# Computational notebook: a minibinder against a TusE/DsrC/DsvC family sulfur relay protein

The target is a TusE/DsrC/DsvC family sulfur relay protein from Gammaproteobacteria.

Target sequence: MPDITKQIRNPETSSPETLDQQHDMAGWNRETGERVAAEEGVTMTDAHWEVVDFLRRHYLEHGPASSGRELAKALDEAFSGHGGSRYLHQLFIKGPVAQGSRIGGLPVPPYTEDESFGSAM

Starting binder sequence: QHLSEYERIMYKAFQNGNFEFMEMYVRFYKRMAKENAGDPKKAAKYRRIYRRLLKFYKILIAYHHHQ

The two are predicted to dock like this:
């Protein structure tokens, strides 16, 4: 995927989100989220939207996460009553952090999408 | 008066009714300035963005309330 190479090319710029990502967030609504979900094979339910809404609120409250592990921990805690990571991966098979962030119009944090470095988050 | 790219991003959020994004966008750059206090050049850059965004936010919200 060429996107990973672009992010590695300028790691300081990707710690704060890029201006293109900020434009996407500013223009985001659930209609755009539905399009991204469809492209990734996700049929959105109320449960999926709860996760996406949490990720957007988390970003708005705390800014961009420094790592996928930070978001995974926050999600596991917030959704522990539903079963945490197992529940979240049932909703987002390719990883709740990666898929939830893309559907929510948010930057995917560093160390989230590369299966070579650990679990799909 | 030229709008920076940051102000253009805020205006896009305003046009879409994303008022929560607008507020958090101001707080984001305020936080970036604090987190980079050890690098005076970065901190000054982020404070300048924060101040411009806060001013623009107030203008847009005032305009919205008069619609």
């Amino acid at each position: 995927m060429p996107d990973i190479t672009k992010q590695i090319r300028n790691p300081e710029t990707s710690s704060p989100e890029t201006l293109d990502q900020q434009h996407d967030m500013a223009g985001w609504n659930r209609e755009t989220g539905e399009r991204v979900a469809a492209e990734e094979g996700v049929t959105m339910t109320d449960a999926h939207w709860e996760v996406v809404d949490f990720l957007r609120r988390h970003y708005l409250e705390h800014g961009p996460a420094s790592s996928g592990r930070e978001l995974a921990k926050a999600l596991d805690e917030a959704f522990s009553g539903h079963g945490g990571s197992r529940y979240l991966h049932q909703l987002f098979i390719k990883g709740p952090v990666a898929q939830g962030s893309r559907i929510g119009g948010l930057p995917v944090p560093p160390y989230t999408e590369d299966e070579s470095f650990g679990s799909a988050m | 008066q030229h709008l920076s790219e940051y102000e253009r991003i805020m205006y896009k959020a305003f046009q879409n009714g994303n008022f929560e994004f607008m507020e958090m966008y101001v707080r984001f750059y305020k936080r970036m300035a604090k987190e980079n206090a050890g690098d005076p050049k970065k901190a000054a850059k982020y404070r300048r963005i924060y101040r411009r965004l806060l001013k623009f936010y107030k203008i847009l919200i005032a305009y919205h309330h008069h619609q």

Everything here, structures and outcomes alike, is an in silico prediction that rests on a model's own judgement of the interface; nothing has been measured.

## Y6->F/K12->R/F21->S

All three replacements are made on the starting design. Y6 and K12 sit on the binder's first helix, F21 on its second. Y6 rests against the target's L19. K12 hydrogen-bonds to the target's H23 and lies along H23, A26 and G27. F21 is set against the target's M25 and A26.

With Y6->F/K12->R/F21->S, the hold of the binder on the target is predicted to loosen severely. The model no longer settles on a dependable placement, so there are no new contacts to read. F21->S is a likely contributor, since a small polar serine can't fill the greasy space of a phenylalanine, but the three replacements are not separated. The starting design remains the best design so far.

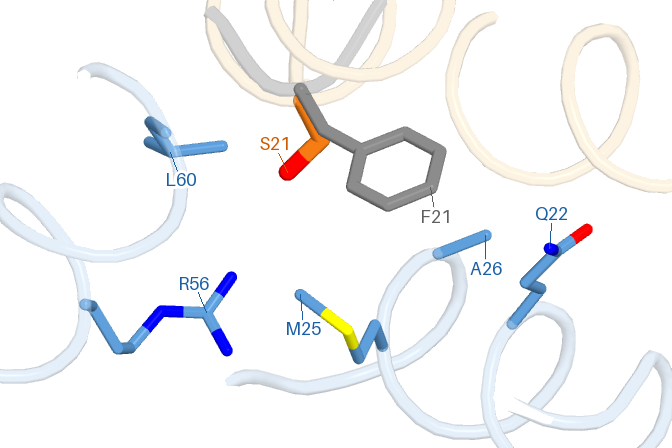
Close-up of F21->S laid onto the earlier design's pose, with the old side chain in gray, the new one in orange and the target's Q22, M25, A26, R56 and L60 in blue. These views use one predicted model apiece and draw its polar contacts as dashes; the text follows the consensus of the predictions, so the two can differ.

## I9->E/K12->T/N16->F

These three positions run along the binder's first helix. I9 nestles against the target's L19, Q22 and H23. K12 has its hydrogen bond to H23 and its contacts with H23, A26 and G27. N16 sits over the target's G27.

The I9->E/K12->T/N16->F variant shows much poorer predicted binding, and its pose can't be trusted. A likely reason is that glutamate brings a negative charge to a spot where isoleucine was meeting the oily side chain of L19. Threonine is also shorter than lysine and uncharged, so the loss can't be pinned on one position. The best design so far is unchanged.

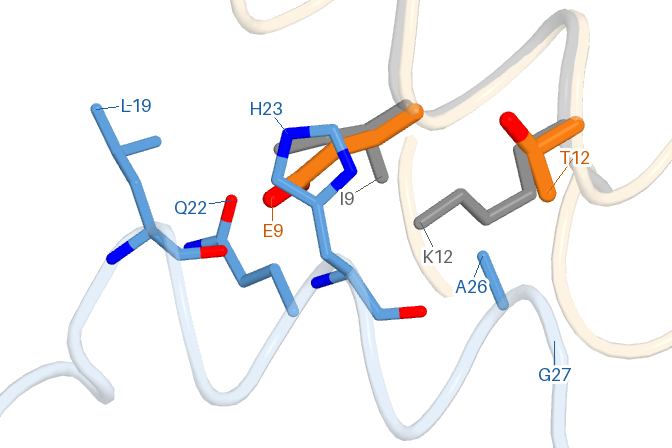
Close-up of K12->T and I9->E laid onto the earlier design's pose, with the target's L19, Q22, H23, A26 and G27.

## I9->D/K12->H

Two of the same first-helix positions change again: I9, against the target's L19, Q22 and H23, and K12, bonded to H23 and lying over H23, A26 and G27.

With I9->D/K12->H introduced, the predicted affinity of the binder for the target falls sharply. The model finds no reliable way to dock this variant. Aspartate, like glutamate, is charged and a poor partner for L19, which probably matters here; histidine is also a shorter side chain than lysine. The starting design stays in place.

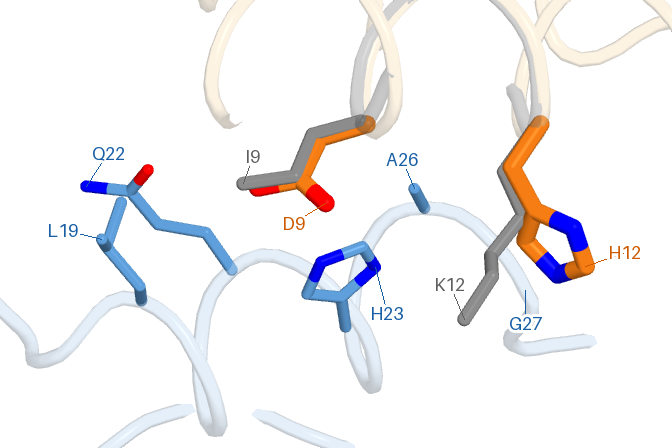
Close-up of I9->D and K12->H laid onto the earlier design's pose, with the target's L19, Q22, H23, A26 and G27.

## E5->P/Y25->L

E5 is near the beginning of the binder's first helix, where it touches the target's L19 and hydrogen-bonds to H23. Y25, on the second helix, both hydrogen-bonds to and packs against the target's Q22.

Tagged E5->P/Y25->L; the binder is now predicted to bind the target far less readily. The modelled complex loses its definition. Neither proline nor leucine has a side chain that can hydrogen-bond, so the bonds to H23 and Q22 would both go, a plausible cause. Which replacement does the damage is open, and the starting design is kept.

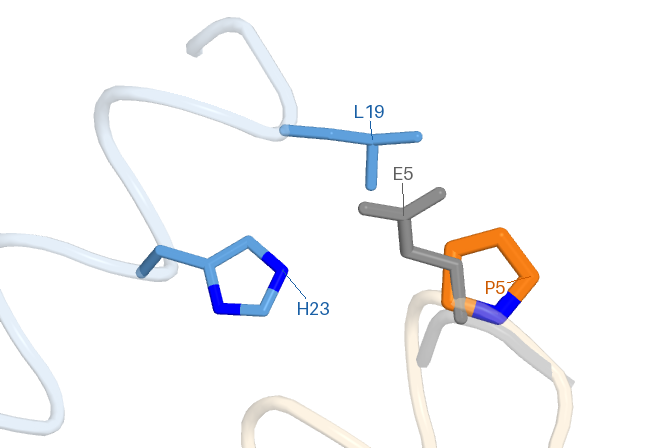
Close-up of E5->P laid onto the earlier design's pose, with the target's L19 and H23.

## N18->A/K45->E

N18 lies in the loop between the binder's first two helices, and its side chain hydrogen-bonds to the backbone of the target's A26 and W28. K45, on the third helix, has no steady contact with the target.

Let's talk about N18->A/K45->E. It is predicted to help binding to the target, and this variant becomes the best design so far. A18 only grazes A26, and E45 still has no lasting contact. The binder shifts in its pose, though: N16 picks up a hydrogen bond to the backbone of W28, and M24 now leans on the target's R57. These gains may outweigh the lost asparagine bonds, but the contacts don't show which replacement matters.

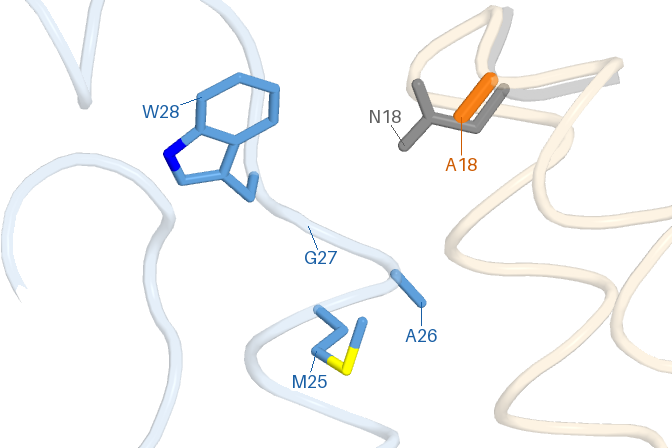
Close-up of N18->A, with the target's M25, A26, G27 and W28.

## K12->Y/N16->D

In the new best design, K12 hydrogen-bonds to the target's H23 and packs on A26 and G27. One helical turn along, the side chain of N16 hydrogen-bonds to the backbone of A26, G27 and W28 and to N29, while also resting on G27.

With K12->Y/N16->D, the hold of the binder on the target is predicted to loosen severely. No trustworthy pose comes back. Aspartate is close in size to asparagine but carries a negative charge where asparagine is neutral, which may upset this network. Tyrosine also removes lysine's charge, so the blame may be shared. The best design so far stands.

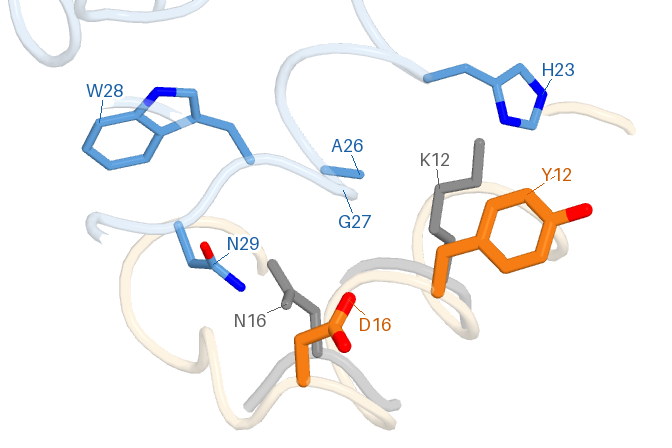
Close-up of N16->D and K12->Y laid onto the earlier design's pose, with the target's H23, A26, G27, W28 and N29.

## I9->S/F21->M/M24->G

I9 packs on the target's Q22 and H23. F21 fills a space beside M25, A26 and L60, and M24 covers R57, L60 and E61. Together they supply much of the binder's nonpolar surface.

The I9->S/F21->M/M24->G variant shows much poorer predicted binding, with no pose the model can stand behind. Serine and glycine are far smaller than the residues they replace, and methionine lacks phenylalanine's aromatic ring, so lost nonpolar contact is the likely reason. The three effects can't be told apart, and the variant is not carried forward.

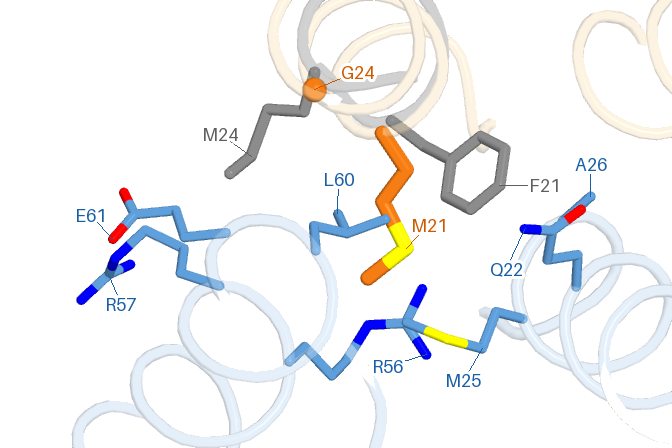
Close-up of F21->M and M24->G laid onto the earlier design's pose, with the target's Q22, M25, A26, R56, R57, L60 and E61.

## R8->M/K12->E/Y25->L

R8 only brushes the target's H23. K12 holds its hydrogen bond to H23 and its packing on A26 and G27, and Y25 holds its hydrogen bond and packing on Q22.

With R8->M/K12->E/Y25->L introduced, the predicted affinity of the binder for the target falls sharply. The interface is no longer resolved with any confidence. K12->E reverses the charge of a side chain bonded to the target, which is a reasonable suspect, though Y25->L also gives up a hydrogen bond. The best design so far remains N18->A/K45->E.

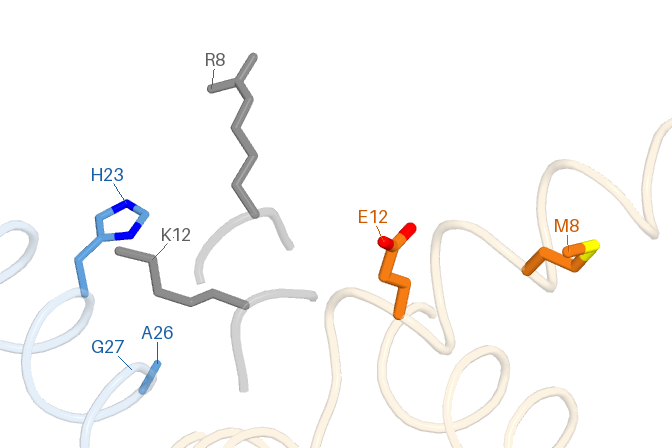
Close-up of K12->E and R8->M laid onto the earlier design's pose, with the target's H23, A26 and G27.

## K12->Y/A18->N

K12 is again the residue bonded to H23 and packed on A26 and G27. A18, in the loop, scarcely meets A26; this replacement restores the asparagine of the starting design.

Tagged K12->Y/A18->N; the binder is now predicted to bind the target less readily. The pose survives. Y12 packs on H23, A26 and G27, and N18 hydrogen-bonds to the backbone of M25 and W28. Against that, E5 loses its bond to H23, and N16 loses its bonds to the backbone of A26 and G27. The bulkier tyrosine may disturb these neighbors, but N18 could contribute too. The variant is set aside.

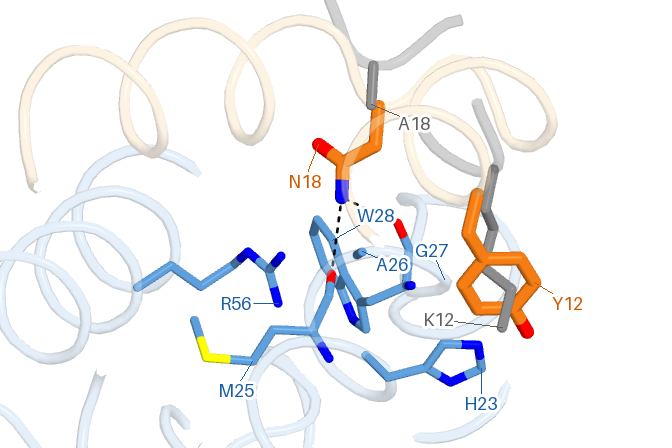
Close-up of K12->Y and A18->N, with the target's H23, M25, A26, G27, W28 and R56.

## R31->K/M32->K

Both residues are toward the end of the binder's second helix. R31 hydrogen-bonds to the backbone of the target's L60 and E61 and packs on E61. M32 has only a glancing contact with T13.

Let's talk about R31->K/M32->K. It is predicted to help binding to the target, and it becomes the best design so far. K31 keeps a hydrogen bond to the backbone of E61 alone, while K32 packs on T13. Nearby, F28 gains contact with L60 and G63. The new packing may contribute, but position 31 has given up a bond, so the contacts explain the gain only in part.

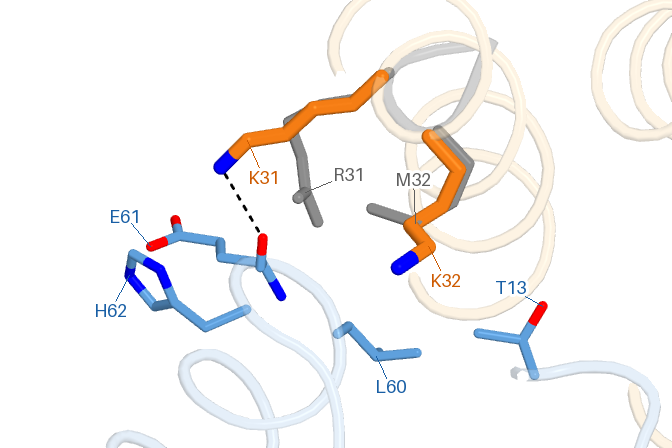
Close-up of R31->K and M32->K, with the target's T13, L60, E61 and H62.

## Y25->L/E45->K

Y25 still hydrogen-bonds to and packs on the target's Q22. E45, on the third helix, has a marginal contact with S14.

With Y25->L/E45->K, the hold of the binder on the target is predicted to loosen severely, and the model offers no dependable pose. Leucine can't replace the tyrosine's hydrogen bond, and lysine reverses the charge at position 45. Either could matter, and the pair doesn't say which. The double-lysine design stays the best so far.

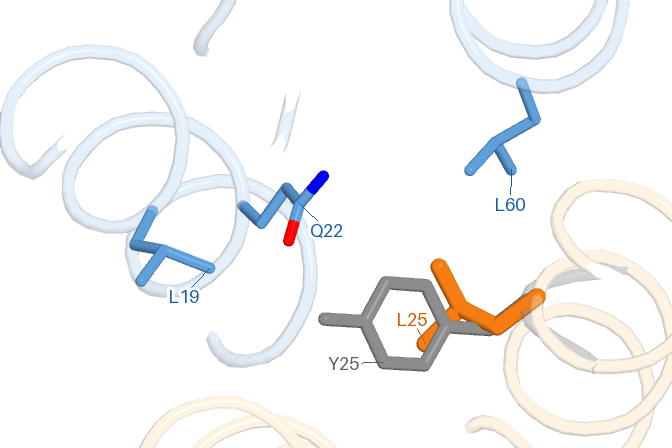
Close-up of Y25->L laid onto the earlier design's pose, with the target's L19, Q22 and L60.

## Q1->H/E5->P/F28->L

Q1 is in the loose start of the chain and has no steady contact. E5 packs on the target's L19 and H23 and hydrogen-bonds to H23. F28, on the second helix, packs on L60 and G63.

The Q1->H/E5->P/F28->L variant shows better predicted binding and becomes the best design so far. H1 stays clear of the target. P5 keeps its contact with L19 but not the bond to H23, L28 packs on L60 and E61, and K12 gains packing on H23 as the pose shifts. Leucine is smaller than phenylalanine yet still nonpolar, which may let it suit L60 well. The gain belongs to the set, not to any one member.

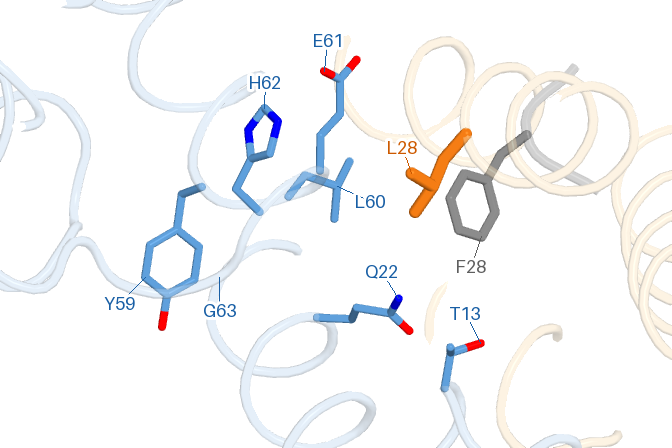
Close-up of F28->L, with the target's T13, Q22, Y59, L60, E61, H62 and G63.

## P5->K/F21->V

P5 now packs on the target's L19. F21 remains lodged against M25, A26 and L60.

With P5->K/F21->V introduced, the predicted affinity of the binder for the target falls sharply. Confidence in the pose is gone. Valine is nonpolar but much smaller than phenylalanine and has no ring, so it probably leaves space unfilled. Lysine also puts a charge beside L19, and the two effects remain tangled. P5 and F21 are both retained.

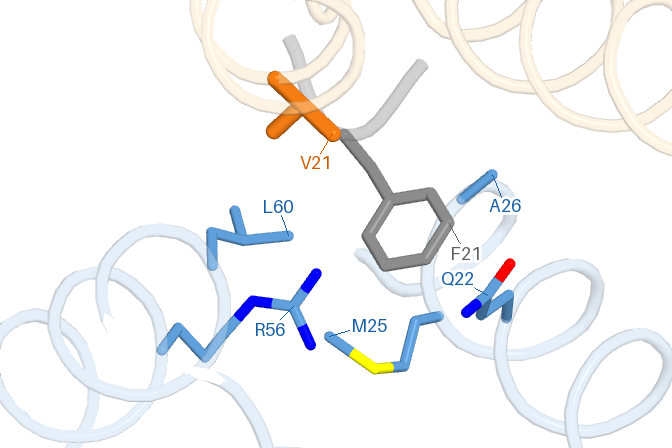
Close-up of F21->V, with the target's Q22, M25, A26, R56 and L60.

## N16->I/E45->N

The side chain of N16 hydrogen-bonds to the backbone of the target's A26, G27 and W28 and to N29. Its own backbone also bonds to N29, and the residue packs on G27 and N29. E45 sits at the fringe, lightly touching R9, N10 and P11.

Tagged N16->I/E45->N; the binder is now predicted to bind the target far less readily. Its placement can no longer be relied on. Isoleucine has no polar group with which to replace the asparagine's side-chain bonds, which is the likelier reason given how little E45 touches. The best design so far is unchanged.

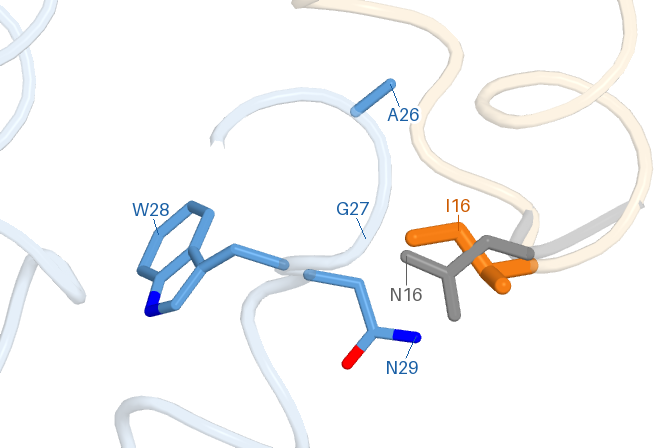
Close-up of N16->I laid onto the earlier design's pose, with the target's A26, G27, W28 and N29.

## A18->N/Y25->L

A18 makes light contact with the target's A26, W28 and N29. Y25 has its hydrogen bond to Q22 and packs on the same residue.

Let's talk about A18->N/Y25->L. It is predicted to leave binding to the target about the same, so the best design so far is kept. N18 hydrogen-bonds to the backbone of W28, and L25 still packs on Q22, joined there by F21 and Y29. In exchange, P5 loses L19, and N16 loses its bonds to the backbone of G27 and W28. The gains and losses plausibly cancel. Leucine at position 25 is evidently tolerable in some company.

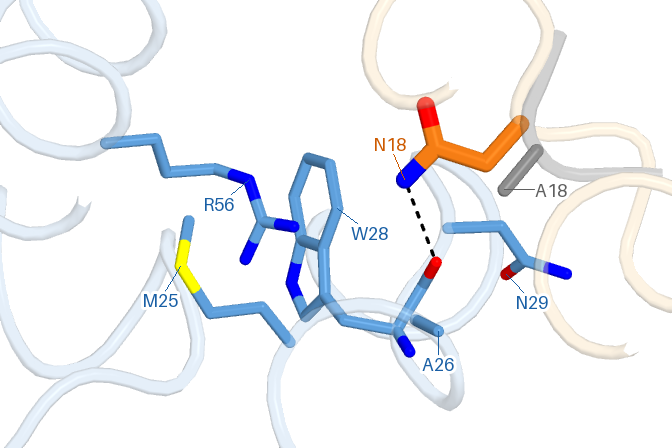
Close-up of A18->N, with the target's M25, A26, W28, N29 and R56.

## K31->H/E45->M

K31 forms a salt bridge with the target's E61. E45 lightly touches R9, N10 and P11.

With K31->H/E45->M, the hold of the binder on the target is predicted to loosen. Neither H31 nor M45 makes a steady contact. The pose shifts, K32 packs on T13, and Y29 loses its hydrogen bond to Q22. Histidine is shorter than lysine and mostly uncharged near neutral pH, so losing the pairing with E61 is a likely cause, although methionine also removes a negative charge near R9. K31 and E45 stay.

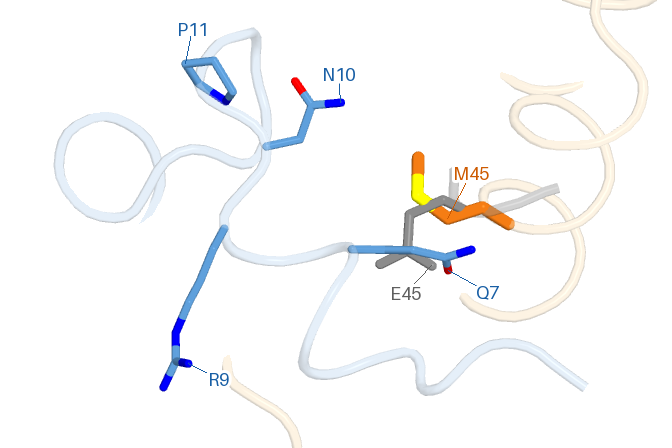
Close-up of E45->M, with the target's Q7, R9, N10 and P11.

## Y6->H/H66->N

Y6 hydrogen-bonds to the target's S14 and packs on S14 and L19. H66, near the end of the third helix, has no steady contact.

The Y6->H/H66->N variant shows poorer predicted binding. H6 still packs on L19 but loses S14. E45 picks up a hydrogen bond to S14, and Y29 and K32 now pack on T13, while N16 loses its bonds to the backbone of G27 and to N29. Histidine's smaller ring probably reaches less of the target than tyrosine's. N66 touches nothing, which makes it a less likely cause but doesn't clear it. The variant is not carried forward.

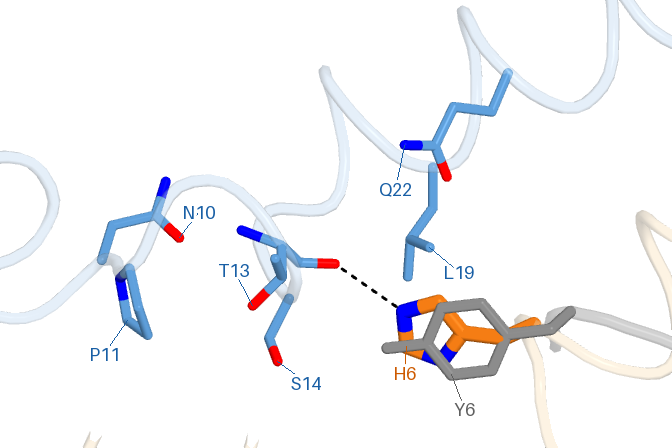
Close-up of Y6->H, with the target's N10, P11, T13, S14, L19 and Q22.

## F21->Y/K31->R

F21 packs on the target's M25, A26 and L60, and K31 is salt-bridged to E61.

With F21->Y/K31->R introduced, the predicted affinity of the binder for the target falls. Y21 keeps all of F21's packing and even adds a hydrogen bond to the backbone of Q22. R31 trades the salt bridge for hydrogen bonds to the backbone of L60 and E61 and packs on H62. The pose shifts, costing P5 its contact with L19 and Y6 its packing on S14. The added hydroxyl may fit poorly in nonpolar surroundings, but the local contacts alone don't explain the loss. The best design so far holds.

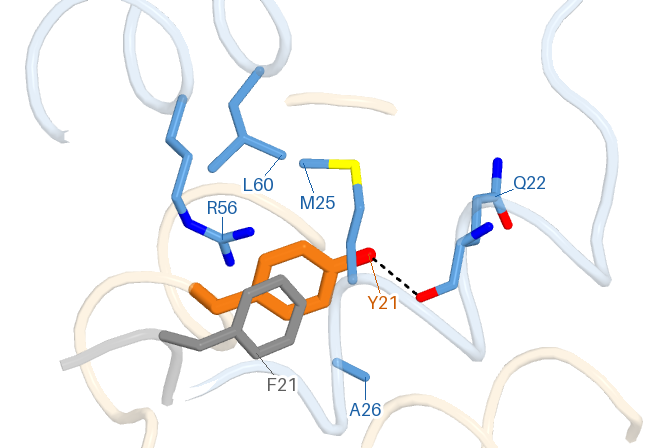
Close-up of F21->Y, with the target's Q22, M25, A26, R56 and L60.

## Y6->N/K12->Q/L28->N

Y6 bonds to S14 and packs on S14 and L19. The side chain of K12 hydrogen-bonds to the target's H23, at both that residue's backbone and its side chain, and packs on H23 and A26. L28 packs on L60 and E61.

Tagged Y6->N/K12->Q/L28->N; the binder is now predicted to bind the target far less readily, and no firm pose emerges. Asparagine is smaller than tyrosine and more polar than leucine, and glutamine lacks lysine's charge, so lost packing and lost charge may both contribute. The best design so far does not change.

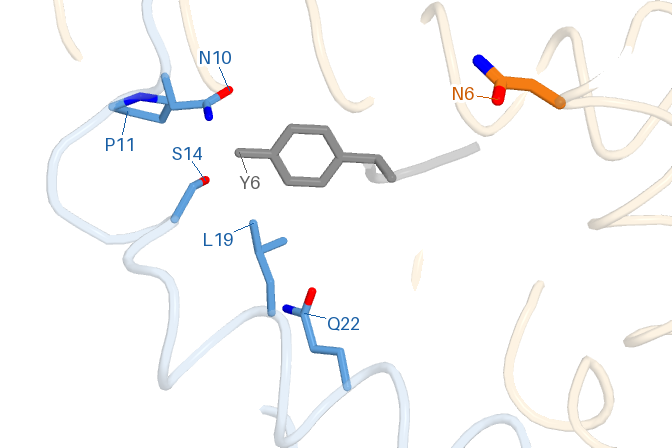
Close-up of Y6->N laid onto the earlier design's pose, with the target's N10, P11, S14, L19 and Q22.

## The final design

The overall best is the Q1->H/E5->P/F28->L variant, which also carries N18->A/K45->E and R31->K/M32->K. It is predicted to bind far better than the starting design, with a confidently modelled interface.

Final binder sequence: HHLSPYERIMYKAFQNGAFEFMEMYVRLYKKKAKENAGDPKKAAEYRRIYRRLLKFYKILIAYHHHQ

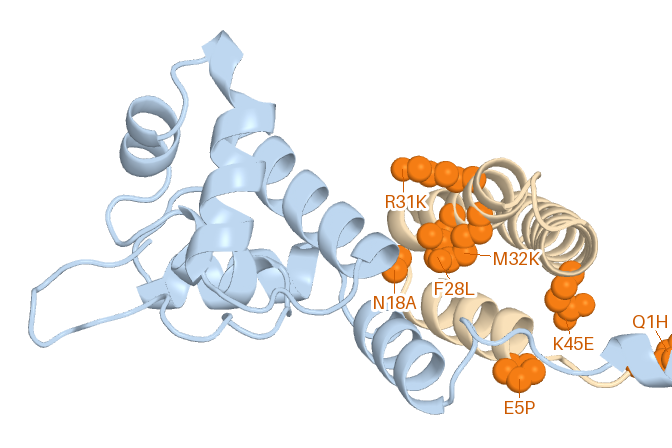
The whole final complex, with the target in pale blue, the binder in pale orange and the side chains that differ from the start shown as orange spheres.

## What this target wants from a binder

The predictions favor two binder helices laid against the target's helical residues L19 to A26 and the nearby L60 and E61, with an asparagine reaching the turn at G27, W28 and N29.

Nonpolar bulk belongs at positions 9 and 21. Every polar or charged replacement of I9 tried here comes with a large predicted loss, and F21 is not bettered by serine, methionine, valine or tyrosine. Position 28 favors a nonpolar side chain beside L60: leucine arrives with a gain, asparagine with a large loss. Position 6 favors tyrosine, which combines packing on L19 with a hydrogen bond to S14.

Polar side chains matter just as much where they have partners. N16 is best left alone, since phenylalanine, aspartate and isoleucine all accompany large losses. Position 12 favors lysine beside H23; none of its replacements helps. At position 31, lysine paired with E61 is favored over histidine and arginine.

Some positions are more forgiving. Y25->L appears in several poor variants but also in one that holds level, so its cost seems to depend on its partners. That same level variant carries asparagine at position 18, which hints that alanine and asparagine are close to interchangeable there. Proline at position 5 appears in both a losing and a winning set.

What to avoid is charge against L19, small or polar residues in the nonpolar patches, and the loss of N16's bonds. All of these replacements were made in groups, so each lesson is a leaning of the predictions, not a proven rule.